# Mutating a minibinder against archaeal translation initiation factor 1A 1

Target sequence: MTLADLKKPTSRATPSTEETFTRVRTPRRENNEILATVESLLGANRLRLRCMDGVVRMGRIPGSMKKKTWIREGDVVIVVPWEFQNEKADVIWKYTRPQVDWLERKGYLKG

Starting binder: MKKRKRRRYEMYRIMISIIFRIARYLHRQSPSEEARARIEEITDRAIDRMDAIIAALDDDDDALLALLA

Backbone model:
Amino acid sequence: MTLADLKKPTSRATPSTEETFTRVRTPRRENNEILATVESLLGANRLRLRCMDGVVRMGRIPGSMKKKTWIREGDVVIVVPWEFQNEKADVIWKYTRPQVDWLERKGYLKG
Amino acid sequence: MKKRKRRRYEMYRIMISIIFRIARYLHRQSPSEEARARIEEITDRAIDRMDAIIAALDDDDDALLALLA
Repeated sequence: MTLADLKKPTSRATPSTEETFTRVRTPRRENNEILATVESLLGANRLRLRCMDGVVRMGRIPGSMKKKTWIREGDVVIVVPWEFQNEKADVIWKYTRPQVDWLERKGYLKG
Repeated sequence: MKKRKRRRYEMYRIMISIIFRIARYLHRQSPSEEARARIEEITDRAIDRMDAIIAALDDDDDALLALLA
């Protein structure tokens, strides 16, 4: 007499965490997007950025983004360097604190 | 209205694209590193003023008149 009380629902993997996990935007290489950390605020929607490619750039918060500056020192952003002036970049995305923690755990930030 | 704000951002993006296009052309035509640096400085100022204009329009139309004075 064998009782099969080993109920292993291996066929039902609920990957809802996976969908949340995939919601963290990552930089798209085809668009020349780079992760950067905000080193300091320079005023007038300008930032000093330490980019993950090792270059320090002056960042610009485009006027089409919300006017209130939510970007502070230590924030992580996605930037796109200027084609003809590699020392400058436009900010296109700002991460929330939980998203930064996710990026750090996955090794996107190394720092 | 939402349509008016959307048209502002579209016009802003067009103007920024034009500024970049002109800057790239002038940068390529520059004969020296010094000339390229001046074009970069002028371009940065032009973009900064466009950002100020769009921000003033979004926040308060009255602020635009103050910026242009």

All structures and binding effects described here come from computation, and none has been measured.

## I47M

Problem: The starting binder has no reliable placement on the target, so its contacts are unknown. What happens when Ile47, in its second helix, becomes methionine?

Solution: The mutant ranks worse and is also unplaced. Methionine is more flexible than isoleucine, but no contacts explain the loss.

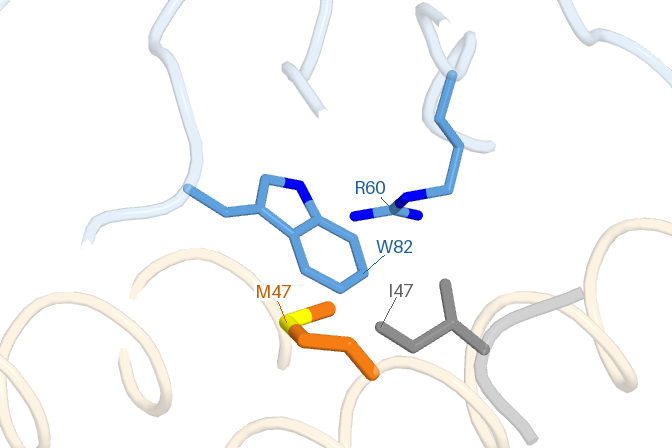
I47M near target Arg60 and Trp82, with the old side chain gray, the new one orange and target residues blue. Throughout, dashed lines are the polar contacts of just the one model drawn; the text follows the consensus of the predictions, so the two can differ.

## F20Y, R24K, E40Q and I47Q

Problem: Phe20 and Arg24 lie in the binder's first helix, Glu40 and Ile47 in its second, all without known partners. How do tyrosine, lysine and two glutamines fare there?

Solution: They rank worse, with the pose still uncertain. Two hydrophobic positions become more polar, but no single mutation can be blamed.

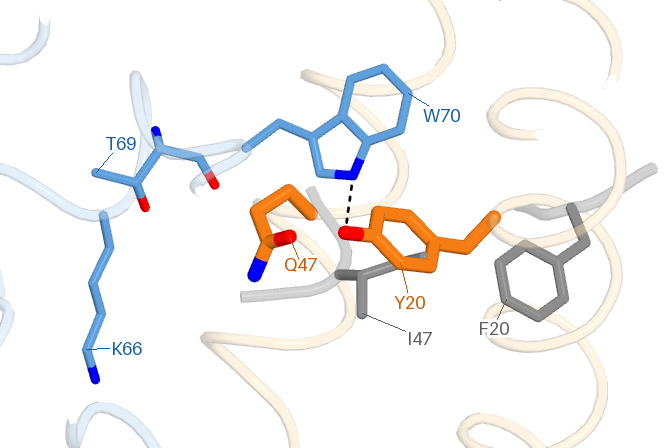
F20Y and I47Q with target Lys66, Thr69 and Trp70, the old binder overlaid on the new pose.

## E40L

Problem: What if binder Glu40 alone gives up its charge for leucine?

Solution: The ranking is essentially unchanged. A hydrophobic side chain here does not settle the pose, and the starting design remains the current lead.

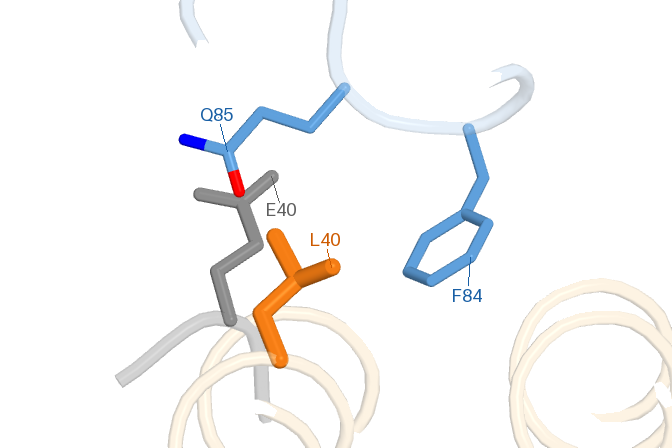
E40L beside target Phe84 and Gln85.

## I54F

Problem: Ile54 lies late in the binder's second helix, with no established contact. What does an aromatic ring do there?

Solution: Phenylalanine ranks worse. The mutant has no dependable pose, leaving the cause open.

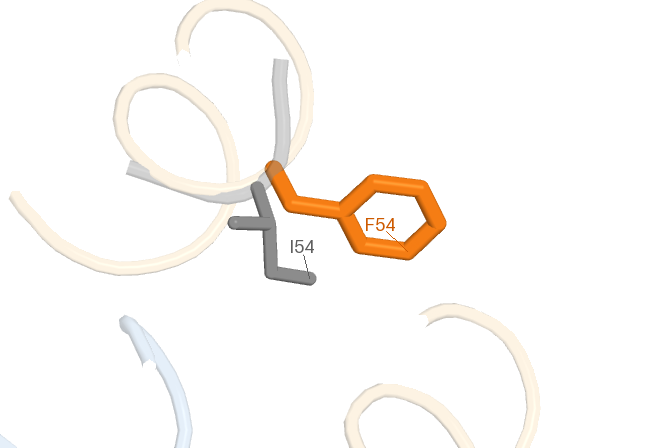
I54F, with the old binder overlaid on the new pose and no target residue close enough to draw.

## R24D

Problem: How does the binder respond when aspartate reverses the charge of Arg24?

Solution: It ranks worse and stays unplaced. The length or charge of arginine may matter, though no contacts yet support this.

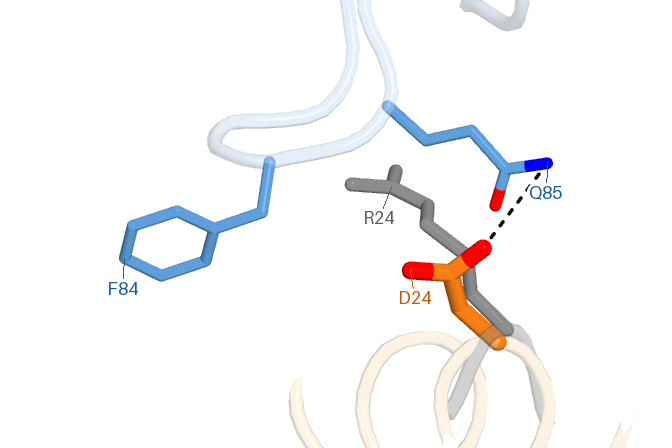
R24D with target Phe84 and Gln85, the old binder overlaid on the new pose.

## I16Y

Problem: Ile16, in the binder's first helix, has no known partner. What follows from putting tyrosine there?

Solution: The larger side chain ranks worse, and the uncertain pose offers no explanation.

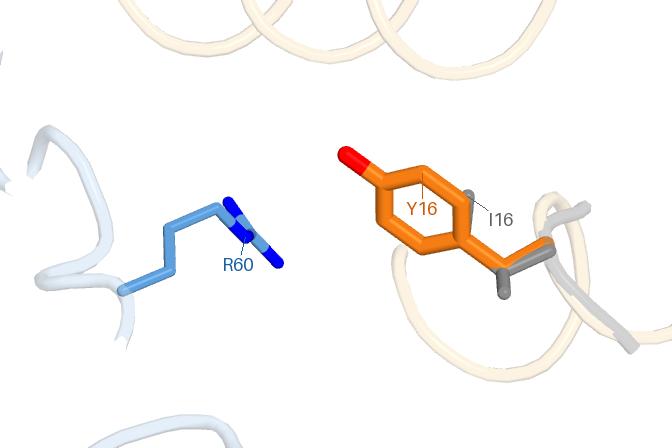
I16Y with target Arg60, the old binder overlaid on the new pose.

## D58R

Problem: Asp58 sits in an acidic stretch at the end of the binder's second helix. How does arginine compare?

Solution: It ranks worse, again without a trustworthy pose. A positive charge near a helix's C-terminus is often helpful, but brings no benefit here.

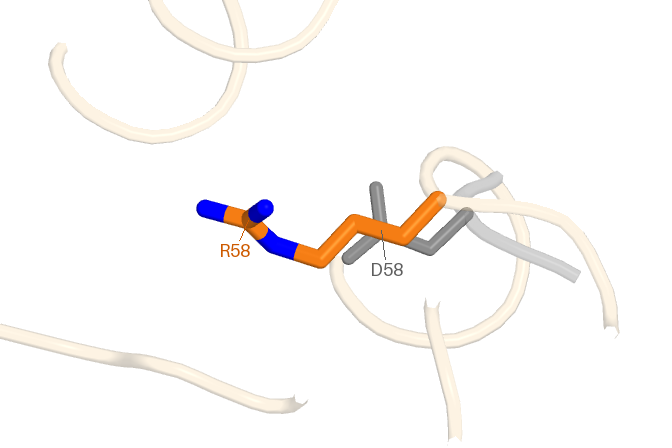
D58R, with the old binder overlaid on the new pose and no target residue close enough to draw.

## S17R

Problem: Binder Ser17 is a small polar residue in the first helix, with no known contacts. What does arginine change?

Solution: The mutant ranks better and becomes the current lead. The binder now has a defined pose, yet Arg17 makes no consistent contact with the target. The effect may be indirect, since arginine favors a helix more than serine does.

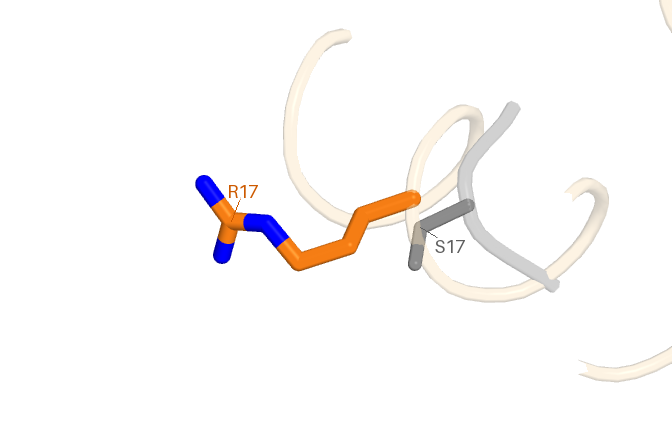
S17R, with no target residue close enough to draw.

## R24M

Problem: In the current lead, binder Arg24 forms a salt bridge with target Glu83. What happens with methionine, which is long but uncharged?

Solution: The mutant ranks far worse, and the pose becomes unreliable. Methionine can neither pair with a charge nor donate a side-chain hydrogen bond, so it probably removes a polar anchor.

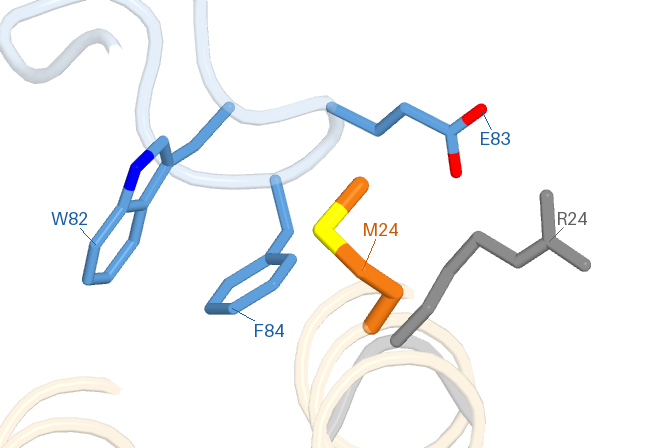
R24M overlaid on the earlier pose, with target Trp82, Glu83 and Phe84.

## R24N, E40D, D44G and I54L

Problem: Binder Arg24 and Asp44 form salt bridges with target Glu83 and Lys88, while binder Glu40 and Ile54 rest against target Gln85 and Gly63. How does replacing all four turn out?

Solution: It ranks far worse, with no clear placement. Both bridging side chains are gone and glycine tends to loosen a helix, but these effects cannot be separated.

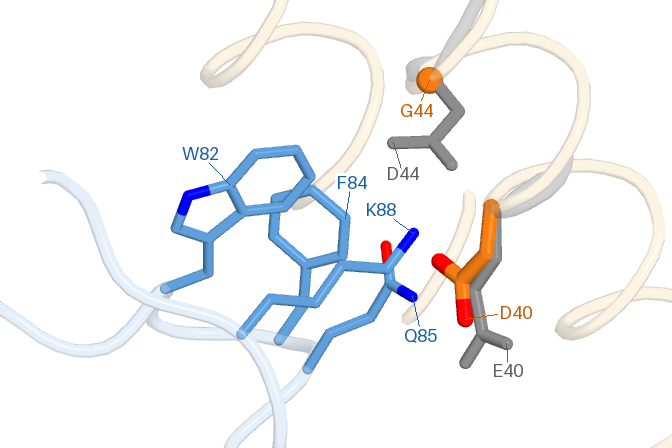
E40D and D44G overlaid on the earlier pose, with target Trp82, Phe84, Gln85 and Lys88.

## E40R, I47Q, I54V and D58E

Problem: Along the binder's second helix, Glu40 touches target Gln85, Ile47 meets target Arg60 and Trp82, Ile54 target Gly63, and Asp58 target Lys67. What do these four mutations do?

Solution: Together they rank far worse and leave the pose in doubt. Polar glutamine may suit the face of target Trp82 poorly, although any of the four could contribute.

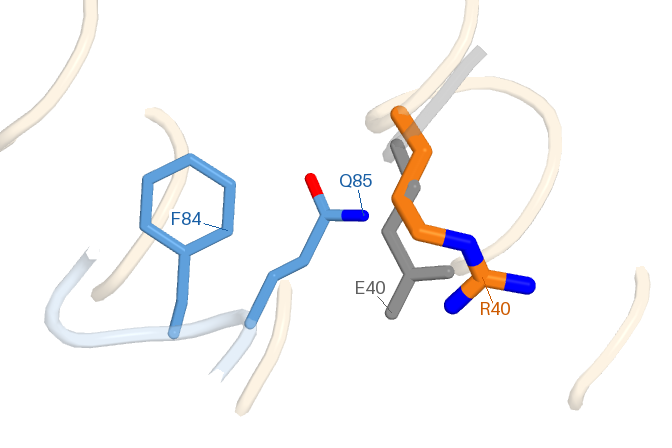
E40R overlaid on the earlier pose, with target Phe84 and Gln85.

## K5E

Problem: Lys5, early in the binder's first helix, has no lasting target contact. How does glutamate fare?

Solution: It ranks worse, and the placement becomes uncertain. With no contact to lose, the interface does not explain this.

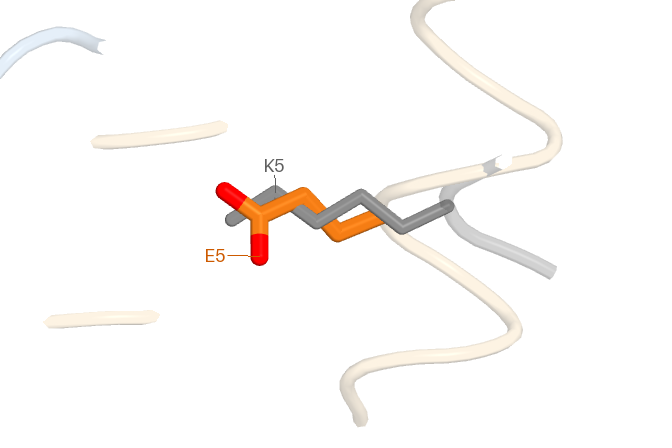
K5E, with no target residue close enough to draw.

## E40M

Problem: Binder Glu40 lies against target Gln85. What if it becomes methionine?

Solution: This mutant ranks worse and lacks a dependable pose. Leucine earlier made little difference, so hydrophobicity alone seems insufficient here.

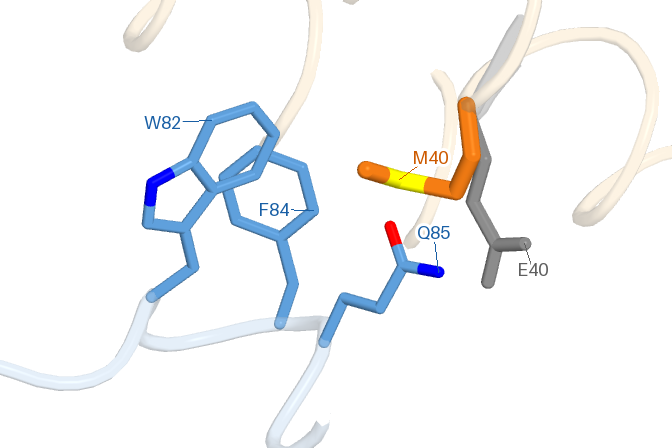
E40M with target Trp82, Phe84 and Gln85.

## A23W

Problem: Ala23, in the binder's first helix, sits against target Phe84. What does tryptophan do in its place?

Solution: It ranks far worse, and the binder is no longer placed reliably. The indole probably fills space that the target's ring needs.

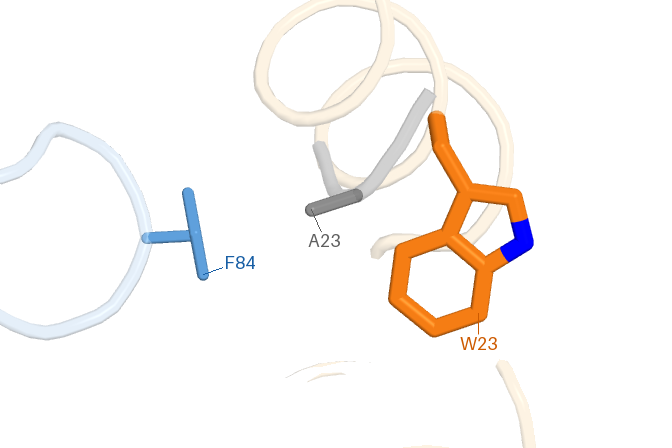
A23W overlaid on the earlier pose, with target Phe84.

## R13Y, F20Q, R24Q and I54V

Problem: Binder Arg13 grazes target Ser64, and binder Phe20 nestles against target Trp82 and Phe84. Binder Arg24 pairs with target Glu83, and binder Ile54 touches target Gly63. What comes of changing them together?

Solution: The combination ranks far worse, with no settled pose. Losing both aromatic packing and a salt bridge is a plausible cause, though neither is isolated here.

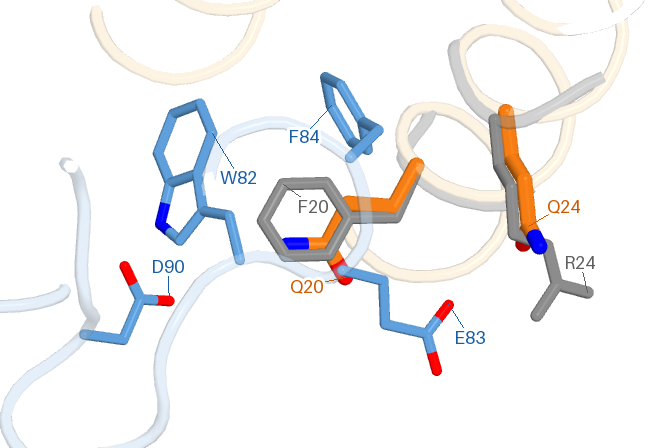
F20Q and R24Q overlaid on the earlier pose, with target Trp82, Glu83, Phe84 and Asp90.

## Y9W, R24M, D58A and D62E

Problem: Binder Tyr9 touches target Ser64, and binder Arg24 pairs with target Glu83. Target Lys67 contacts binder Asp58 and forms a salt bridge with Asp62 in the binder's third helix. How does this set compare?

Solution: It ranks far worse, and its pose is uncertain. R24M alone has a similar result, so little can be learned about the other three.

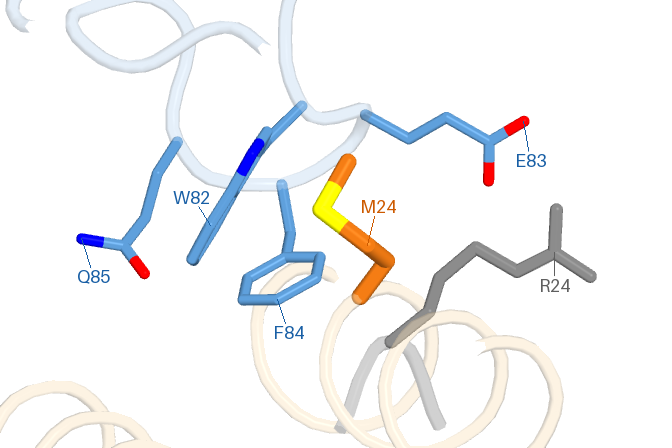
R24M overlaid on the earlier pose, with target Trp82, Glu83, Phe84 and Gln85.

## R8Q, Y9W, I16Q and E40I

Problem: Binder Arg8 has no regular partner, Tyr9 touches target Ser64, Ile16 brushes target Arg60, and Glu40 meets target Gln85. How does this set compare?

Solution: It ranks far better, and all four mutations enter the current lead. The pose shifts. Binder Trp9 lies against target Pro62, Asp90 and Ile92, while binder Gln16 hydrogen-bonds to target Asp90. Binder Ile40 contacts target Phe84 and Gln85, and binder Gln8 just reaches target Ser64.

Unchanged residues also find new partners. Binder Tyr12 leaves target Ser64 and the Gly63 backbone to touch and hydrogen-bond to target Asp90. Binder Phe20 gains contact with target Glu83, while binder Arg24 loses its salt bridge there. Broader hydrophobic contact and new hydrogen bonds probably account for the gain, but no single mutation can take the credit.

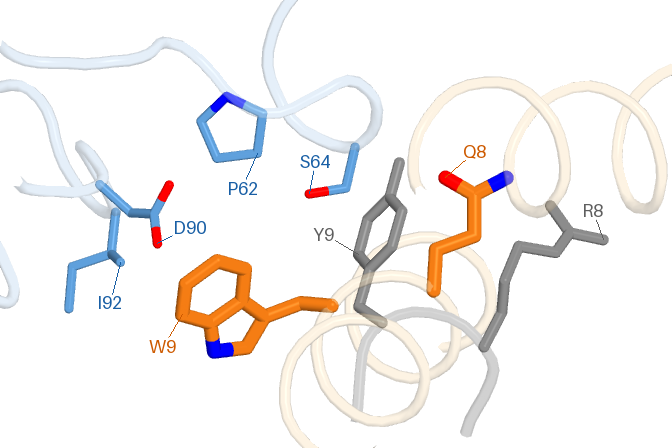
Y9W and R8Q with target Pro62, Ser64, Asp90 and Ile92, the old binder overlaid on the new pose.

## R24L

Problem: Binder Arg24 now hydrogen-bonds to the backbone of target Glu83. What happens with leucine?

Solution: The mutant ranks far worse and has no reliable pose. Leucine's side chain cannot make that bond. Every replacement tried here accompanies a drop, suggesting that arginine's reach and hydrogen-bonding group matter in both poses.

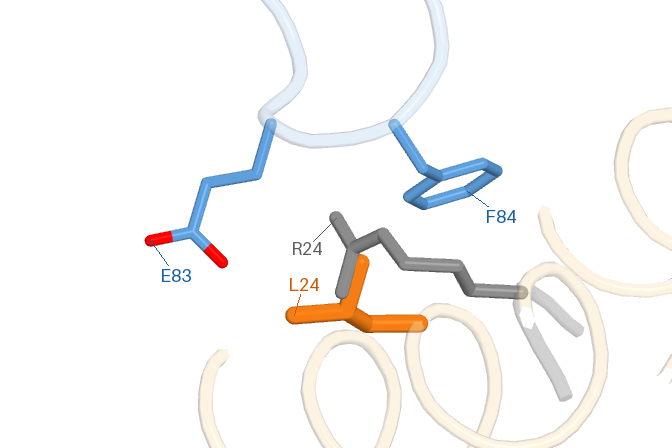
R24L with target Glu83 and Phe84.

## K5E

Problem: In the current lead, binder Lys5 rests against target Ser64. How does glutamate fare in this setting?

Solution: It ranks better and is kept. Binder Glu5 lies against target Lys68 and forms a salt bridge with it. The same mutation ranked worse earlier, so the shifted pose probably brings this partner within reach.

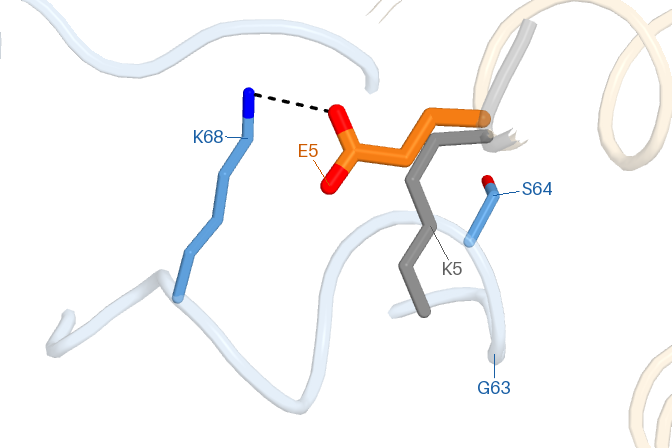
K5E with target Gly63, Ser64 and Lys68.

## The resulting design

The best design carries K5E, R8Q, Y9W, I16Q, S17R and E40I. It ranks far better than the start, and its interface is predicted with confidence.

Final binder: MKKRERRQWEMYRIMQRIIFRIARYLHRQSPSEEARARIIEITDRAIDRMDAIIAALDDDDDALLALLA

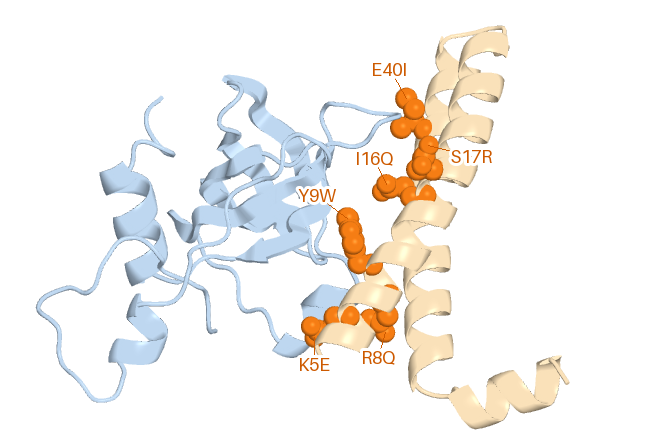
The whole complex, with the target pale blue, the binder pale orange and side chains that differ from the start as orange spheres.

## What this target wants from a binder

The predictions favor two helices enclosing target Trp82 and Phe84. Binder Phe20 touches both rings, Ile47 meets the tryptophan, and Ala23, His27, Ile40 and Thr43 surround the phenylalanine. This suggests an aromatic side chain at position 20, a branched hydrophobic one at 47 and a small one at 23. Binder Arg24 adds a hydrogen bond to the backbone of target Glu83.

Nearby, the modelled interface places the large ring of binder Trp9 over target Pro62 and Ile92, and the hydrogen-bond donors Tyr12 and Gln16 at target Asp90. Acidic binder residues meet the target's positive charges: Glu5 pairs with Lys68, Asp44 with Lys88, Asp48 with Arg46 and Arg60, and Asp51 with Arg60. Several of these contacts are never tested individually. Arginine is also favored at binder position 17, despite having no steady partner.

The predictions argue against replacing binder Arg24, adding bulk at position 23, or putting methionine at 40 or 47. They favor glutamate at position 5 only in the pose where it can reach target Lys68.